User: A binder for this polyketide cyclase from Actinomycetospora has to cover exposed nonpolar side chains bordered by charged ones. How can it bury the greasy surface while keeping those charges paired or in water?

Target: MPTVTRTVSTPAPLDVVRSYLRDFGNAPEWDAGTVTCEPVDPTTPVAVGKQWTNVSEFRGKRTTLTYTLEADEPTRLRIVGRNKTVTSEDEMTFTGADGGGTTVSYTATFTFHGLAKAATPFMVPALKGLADDAERSLGDALQKLPTS

Starting minibinder, 93 residues: SKQIVEDLEDVIEALEFLIDRMQKYILQSKEEEREAKEALAQGNGSPAELRAEIAEAQADLVITPRMIAAAKAFLPQVKPELAEARRAYRASQ

Folding the sequences together gives this model.
Amino acid sequence: MPTVTRTVSTPAPLDVVRSYLRDFGNAPEWDAGTVTCEPVDPTTPVAVGKQWTNVSEFRGKRTTLTYTLEADEPTRLRIVGRNKTVTSEDEMTFTGADGGGTTVSYTATFTFHGLAKAATPFMVPALKGLADDAERSLGDALQKLPTS
Amino acid sequence: SKQIVEDLEDVIEALEFLIDRMQKYILQSKEEEREAKEALAQGNGSPAELRAEIAEAQADLVITPRMIAAAKAFLPQVKPELAEARRAYRASQ
Repeated sequence: MPTVTRTVSTPAPLDVVRSYLRDFGNAPEWDAGTVTCEPVDPTTPVAVGKQWTNVSEFRGKRTTLTYTLEADEPTRLRIVGRNKTVTSEDEMTFTGADGGGTTVSYTATFTFHGLAKAATPFMVPALKGLADDAERSLGDALQKLPTS
Repeated sequence: SKQIVEDLEDVIEALEFLIDRMQKYILQSKEEEREAKEALAQGNGSPAELRAEIAEAQADLVITPRMIAAAKAFLPQVKPELAEARRAYRASQ
């Protein structure tokens, strides 16, 4: 089960960072591969069980996953995306940094299902590339958050 | 069946996606190696951390092309299976 971890720091306070990231509707702002990420039910508040339809794109092809917020804690978020082919488990943890900012540890685990499991041996370098892209775009977005 | 066609389409899509990401990762690794070498030469940052970054980038530049070649070699094994599955499904309609 391939897993990648990246760490990003920002001067923004922990509660600001967590509030931004727990609303997965913000994902197009910080995840370069995401085209849209809209709530399945826009009338409900962000809470455990809330779902988004995430549309990502590469080379003109689109992939859709349904993401569910599964853990929503003061220093930890867990969100899981699913379709028939793949499960993406994303865990974010937040640590207060020396000097008042926040460090985010982002861990993603990917599981292919069915015949797509045949692609699993090739995932590690590809996931490293996705993680590097995500680290840069996430870092850029978190730098823009309010510092006070 | 229709399910087997969709499953084989998913395998091909996954392989093509992973190849594309690995090709981009090669470019990223070259840039990361270049930037870390420049920082090391300028005395900008921790030498131990920069050397570790360089070593990781260099290892990835060796391994990633091998993984791309393996994935590309796998695609022609899958594509005929899809064509056959499509013919079988169409014939059953």

Advisor: The binder lays its first helix across target F58, F112 and the helical stretch from L115 to D133, while its second helix meets target F122 and P125. All structures and outcomes here are computed, and none has been checked by experiment.

User: Taking that as the working design, how does A14V/Y25F fare?

Advisor: Predicted affinity is higher, and this candidate becomes the working design. In the first helix, V14 keeps alanine's contact with target F112 and adds A119. F25 lies against target P125, K128 and G129, as tyrosine did. Both replacements make the face less polar, which may help, but neither can be credited alone.

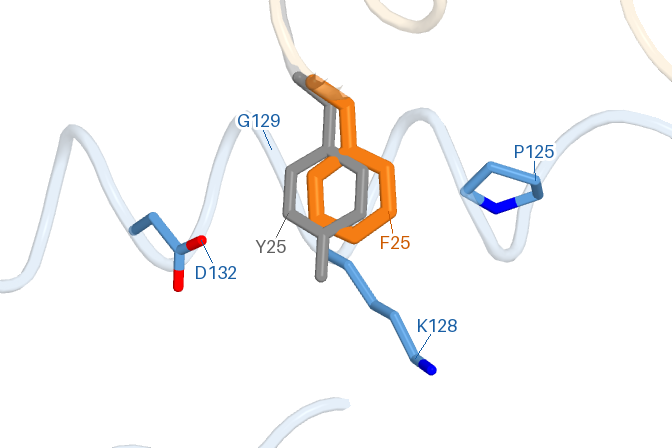
Y25F near target P125, K128, G129 and D132, with the old side chain gray, the new one orange and target residues blue. Dashes in these pictures mark polar contacts in a single prediction; the description keeps to bonds found in a majority of the models.

User: What about E13D, in the same helix?

Advisor: Predicted binding is about the same, so E13 stays. The shorter aspartate preserves the salt bridge to target K61 and also rests against it, while binder V14 loses target A119. Either acid seems to serve.

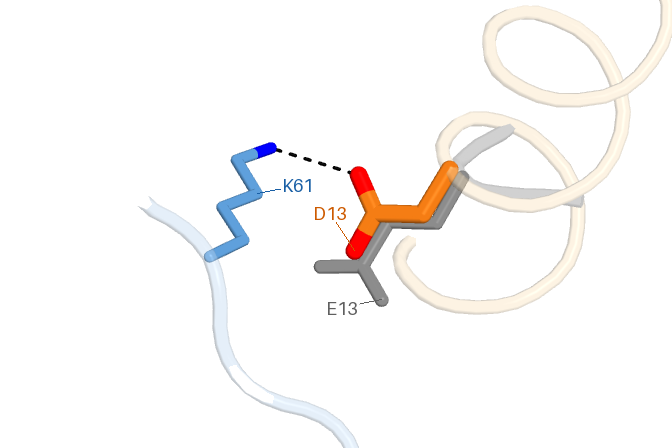
E13D beside target K61.

User: And reversing a charge with K24E?

Advisor: It scores level with the working design and is not kept. This first-helix lysine pairs with target D133, whereas glutamate pairs with target R59 and touches F58. Binder neighbors gain contacts there too, but others with target T85 and A126 disappear, so the changes may cancel.

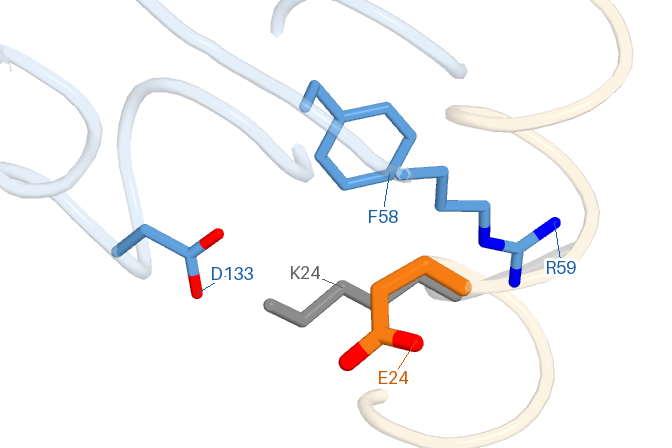
K24E with target F58, R59 and D133.

User: What does V14T/F25Y do?

Advisor: The modelled interaction gets weaker, so V14 and F25 remain. Both positions keep the same target partners, and each gains a hydroxyl. Moving a hydroxyl from water to a nonpolar surface can be costly, though this pair cannot show which replacement is responsible.

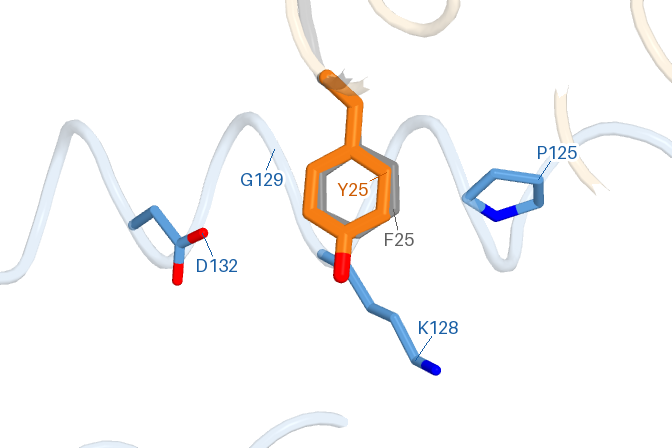
F25Y near target P125, K128, G129 and D132.

User: How about M67E, on the second helix?

Advisor: Predicted affinity hardly moves, and methionine stays. M67 touches target F122 and P125, while glutamate keeps only P125. Binder F74 picks up target F122, perhaps compensating.

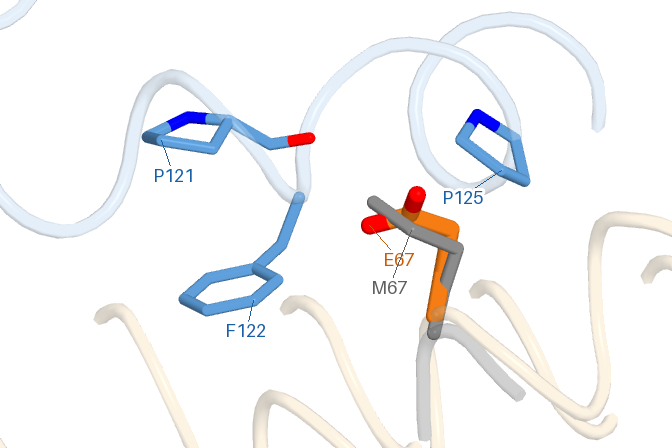
M67E with target P121, F122 and P125.

User: What happens with D10Q?

Advisor: The score is comparable, and D10 is retained. Early in the first helix, aspartate forms a salt bridge with target K84 and a hydrogen bond with T85. Glutamine simply leans on target T85, suggesting those polar bonds bring little net benefit over contact with water.

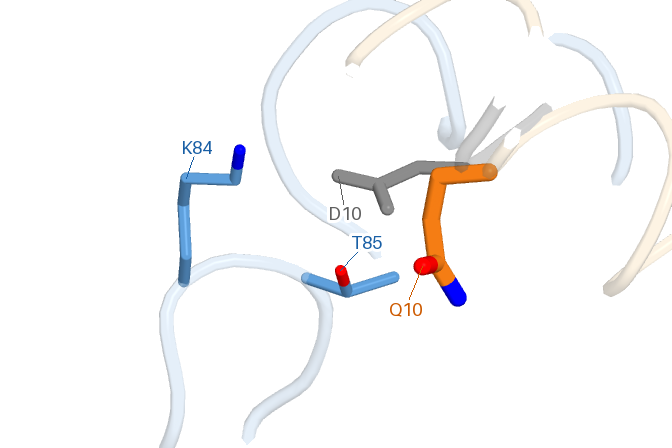
D10Q beside target K84 and T85.

User: And the histidine pair E13H/L18H?

Advisor: Predicted binding is far weaker, and the candidate is dropped. Midway along the first helix, L18 nestles among target F112, A119, F122, M123 and A126; histidine loses A119 and F122. H13 trades the salt bridge to target K61 for packing against F58 and K61, and binder E6 loses its bridge to target K84. A polar ring in leucine's greasy niche is a plausible cause, although the two effects are not separated.

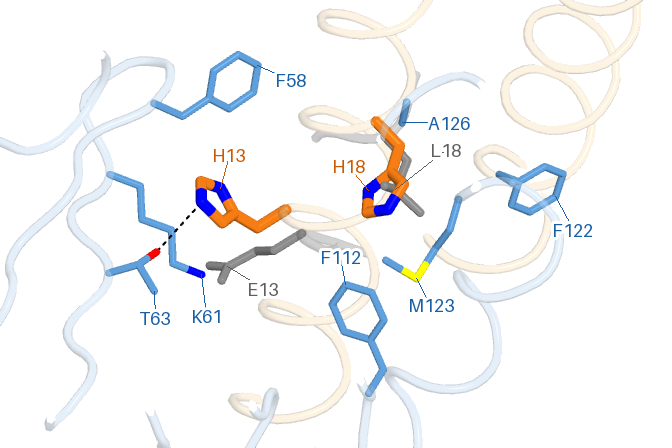
E13H/L18H among target F58, K61, T63, F112, F122, M123 and A126.

User: How does M67Y compare?

Advisor: The modelled interaction is essentially unchanged, so M67 stays. Tyrosine covers target F122 and P125 just as methionine does, and binder F74 again gains F122. This position appears tolerant of quite different chemistry.

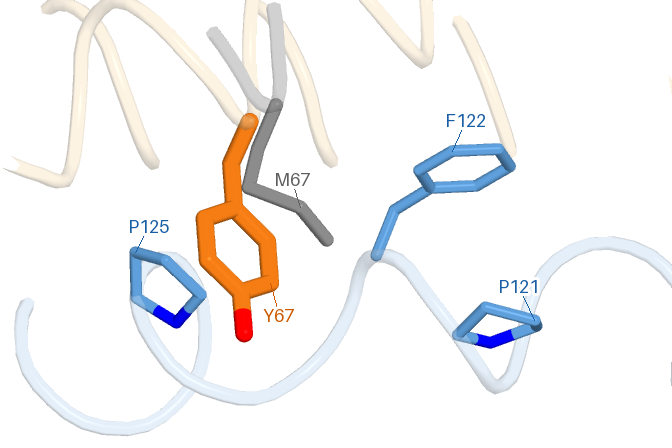
M67Y near target P121, F122 and P125.

User: What about L8Y?

Advisor: It roughly ties with the working design and is set aside. Near the binder's N-terminus, either side chain rests on target L115, and the larger ring finds no new partner.

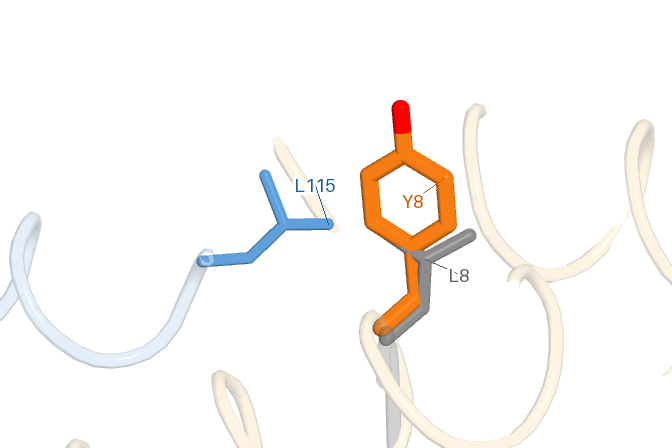
L8Y beside target L115.

User: And V11L, a turn further along?

Advisor: This candidate scores above the working design and takes its place. Valine reaches only target L115, while leucine extends to A116 and A118 as well; binder F74 also gains target F122. The longer side chain probably fills this nonpolar space more fully, and leucine generally suits a helix better than valine.

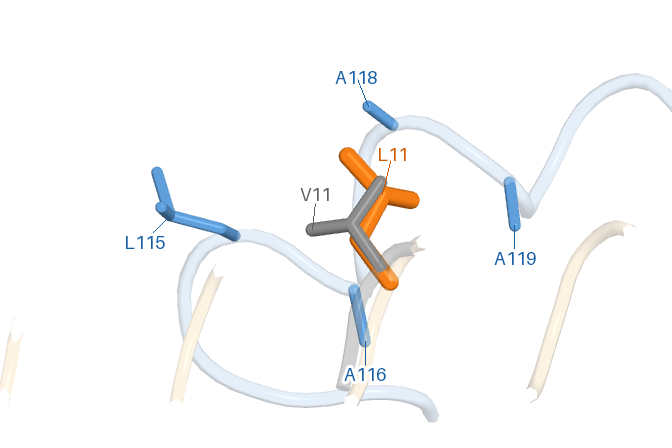
V11L with target L115, A116, A118 and A119.

User: What does L18F do?

Advisor: Predicted affinity is far lower, so leucine stays. L18 fits against target F112, A119, F122, M123 and A126, but with phenylalanine the binder cannot be placed reliably, leaving no new contacts to interpret. The rigid ring may be too bulky, which would make shape matter here as well as hydrophobicity.

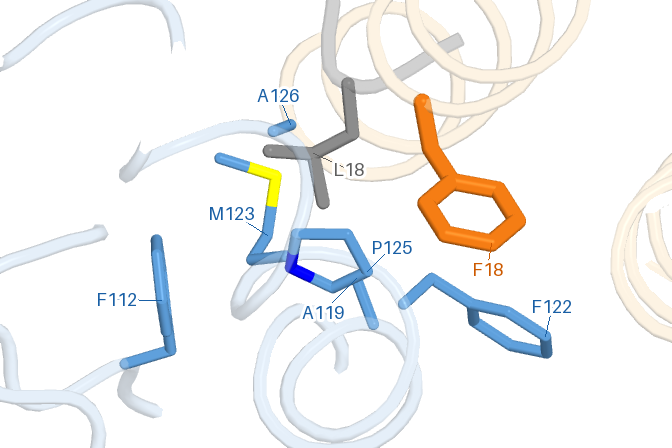
L18F with target F112, A119, F122, M123, P125 and A126.

User: How does A70G fare?

Advisor: Predicted binding is stronger, and G70 joins the working design. In the second helix, alanine sits against target F122, whereas glycine scarcely grazes it, and binder F74 loses that ring too. The contacts do not explain the gain.

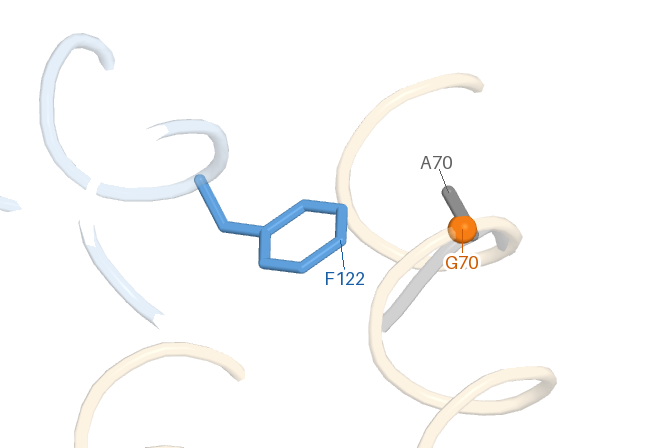
A70G beside target F122.

User: What about D7E/V14A/K24Y, all in the first helix?

Advisor: The candidate is superior by the score, and all three replacements carry forward. E7 gives up aspartate's salt bridge to target K84, still touches L115 and now hydrogen-bonds to its backbone. A14 meets target F112, as valine did. Y24 exchanges lysine's bridge to target D133 for contact with F58.

Elsewhere, binder R21 gains target F58 and binder E35 pairs with target R136, while binder F17 and L18 lose target L130 and A126, respectively. The backbone bond and aromatic packing may both help, but their shares are unknown.

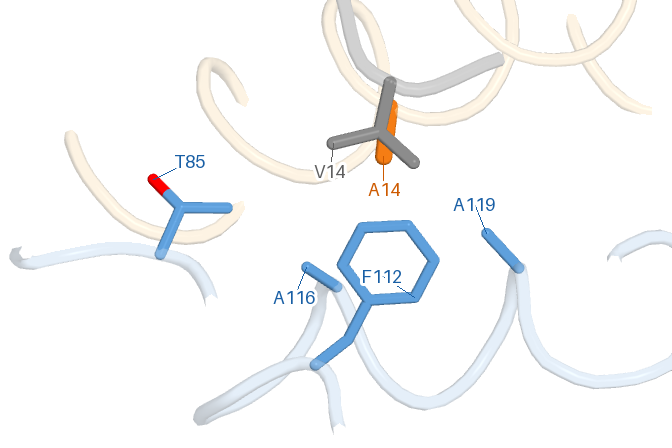
V14A among target T85, F112, A116 and A119.

User: And F25Y by itself?

Advisor: Predicted affinity holds steady, and F25 remains. Both rings lie on target P125, K128 and G129. That points toward threonine as the burden in V14T/F25Y, though the surrounding design has since changed.

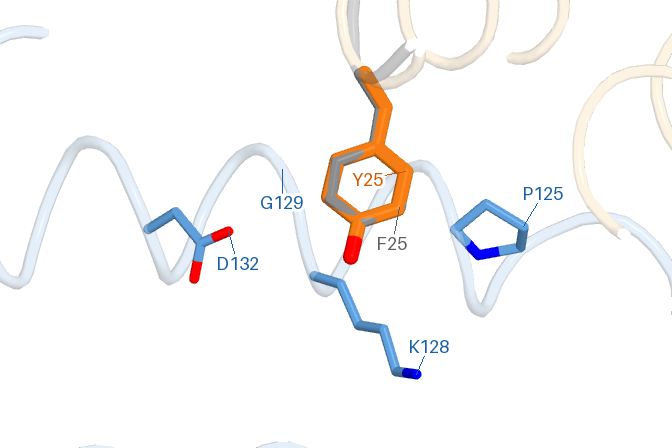
F25Y with target P125, K128, G129 and D132.

User: What happens with D20W/F25W/F74L?

Advisor: The modelled interaction gets much weaker, and none is kept. In the first helix, W20 still touches target F58 and R59 but cannot form aspartate's salt bridge to R59. W25 adds target D132 to its partners, while binder M22 and Q28 lose target A126 and G129, respectively. On the second helix, F74 rested on target A118, which leucine only brushes. Binder E13 does gain a bridge to target K61. Crowding, the lost charge pair or thinner packing could each contribute to the drop.

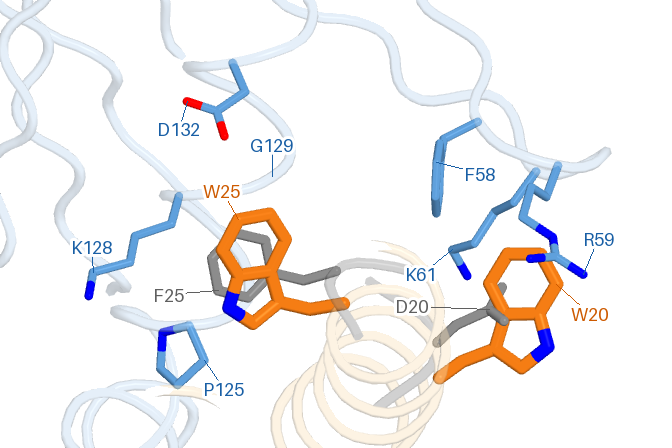
D20W/F25W with target F58, R59, K61, P125, K128, G129 and D132.

User: How about E13D/A14V/S46D?

Advisor: It scores about even, leaving the working design as it is. Binder position 13 and loop position 46 have no lasting target contact before or after. V14 adds target A119 to F112, but binder L18 loses target F112, amid other small shifts. Valine shows no clear advantage in this setting.

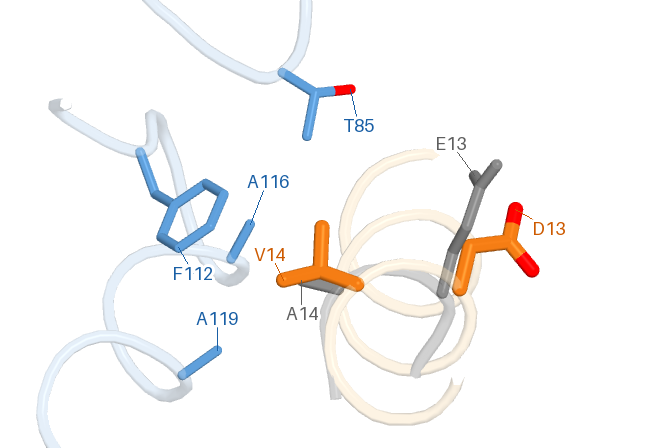
E13D/A14V with target T85, F112, A116 and A119.

User: And Y24V/E32K?

Advisor: Predicted binding is little changed, so neither is adopted. Valine keeps tyrosine's contact with target F58. Further along the first helix, K32 turns a like-charge encounter with target D132 into a salt bridge, but binder E35 loses its bridge to target R136, possibly offsetting that.

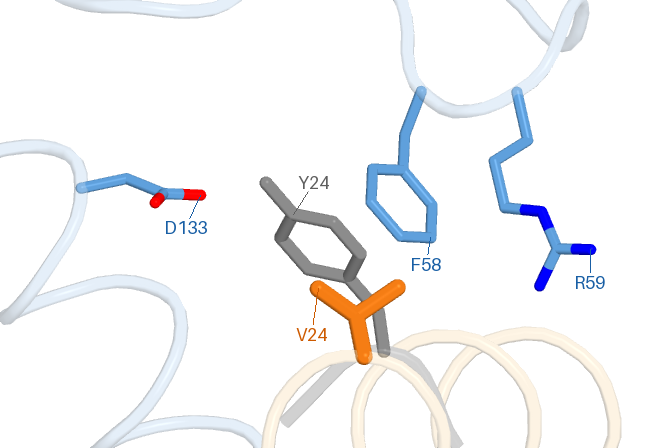
Y24V near target F58, R59 and D133.

User: Which design comes out best overall?

Advisor: The one carrying D7E/V11L/K24Y/Y25F/A70G, with position 14 back at alanine. It scores far above the start, and its interface is predicted with confidence.

Final sequence: SKQIVEELEDLIEALEFLIDRMQYFILQSKEEEREAKEALAQGNGSPAELRAEIAEAQADLVITPRMIAGAKAFLPQVKPELAEARRAYRASQ

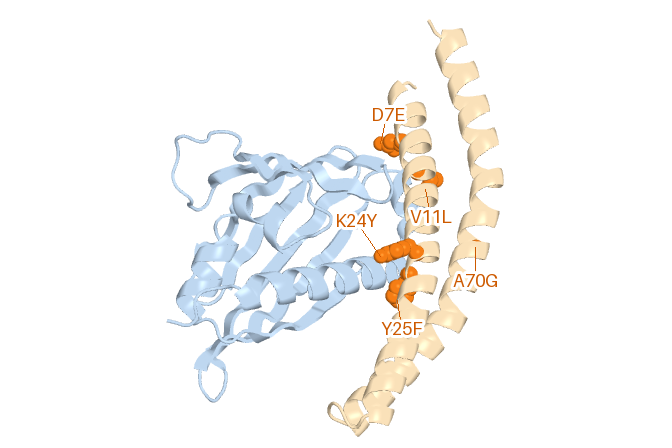
The final complex, with the target pale blue, the binder pale orange and side chains that differ from the start as orange spheres.

User: So what does this target want from a binder?

Advisor: The predictions favor a well-fitted nonpolar stripe along the first helix. Binder L11, L15 and L18 cover the patch around target F112, A116, A119 and F122, with leucine preferred to valine at 11, and alanine or valine alongside at 14. Binder F17 and Y24 meet target F58, and either phenylalanine or tyrosine at 25 suits target P125 and G129. The second helix covers target F122, with glycine favored over alanine at 70.

Polar side chains line the rim: binder E7 bonds to the backbone of target L115, while binder D20, R21, E35 and D60 pair with target R59, D133, R136 and K128, respectively. Single replacements at binder positions 8, 10, 13 and 67 make little predicted difference.

Above all, the predictions argue against phenylalanine at 18. They also disfavor the combinations containing histidine at 18, threonine at 14, or tryptophans at 20 and 25 with leucine at 74, although the blame within each remains uncertain.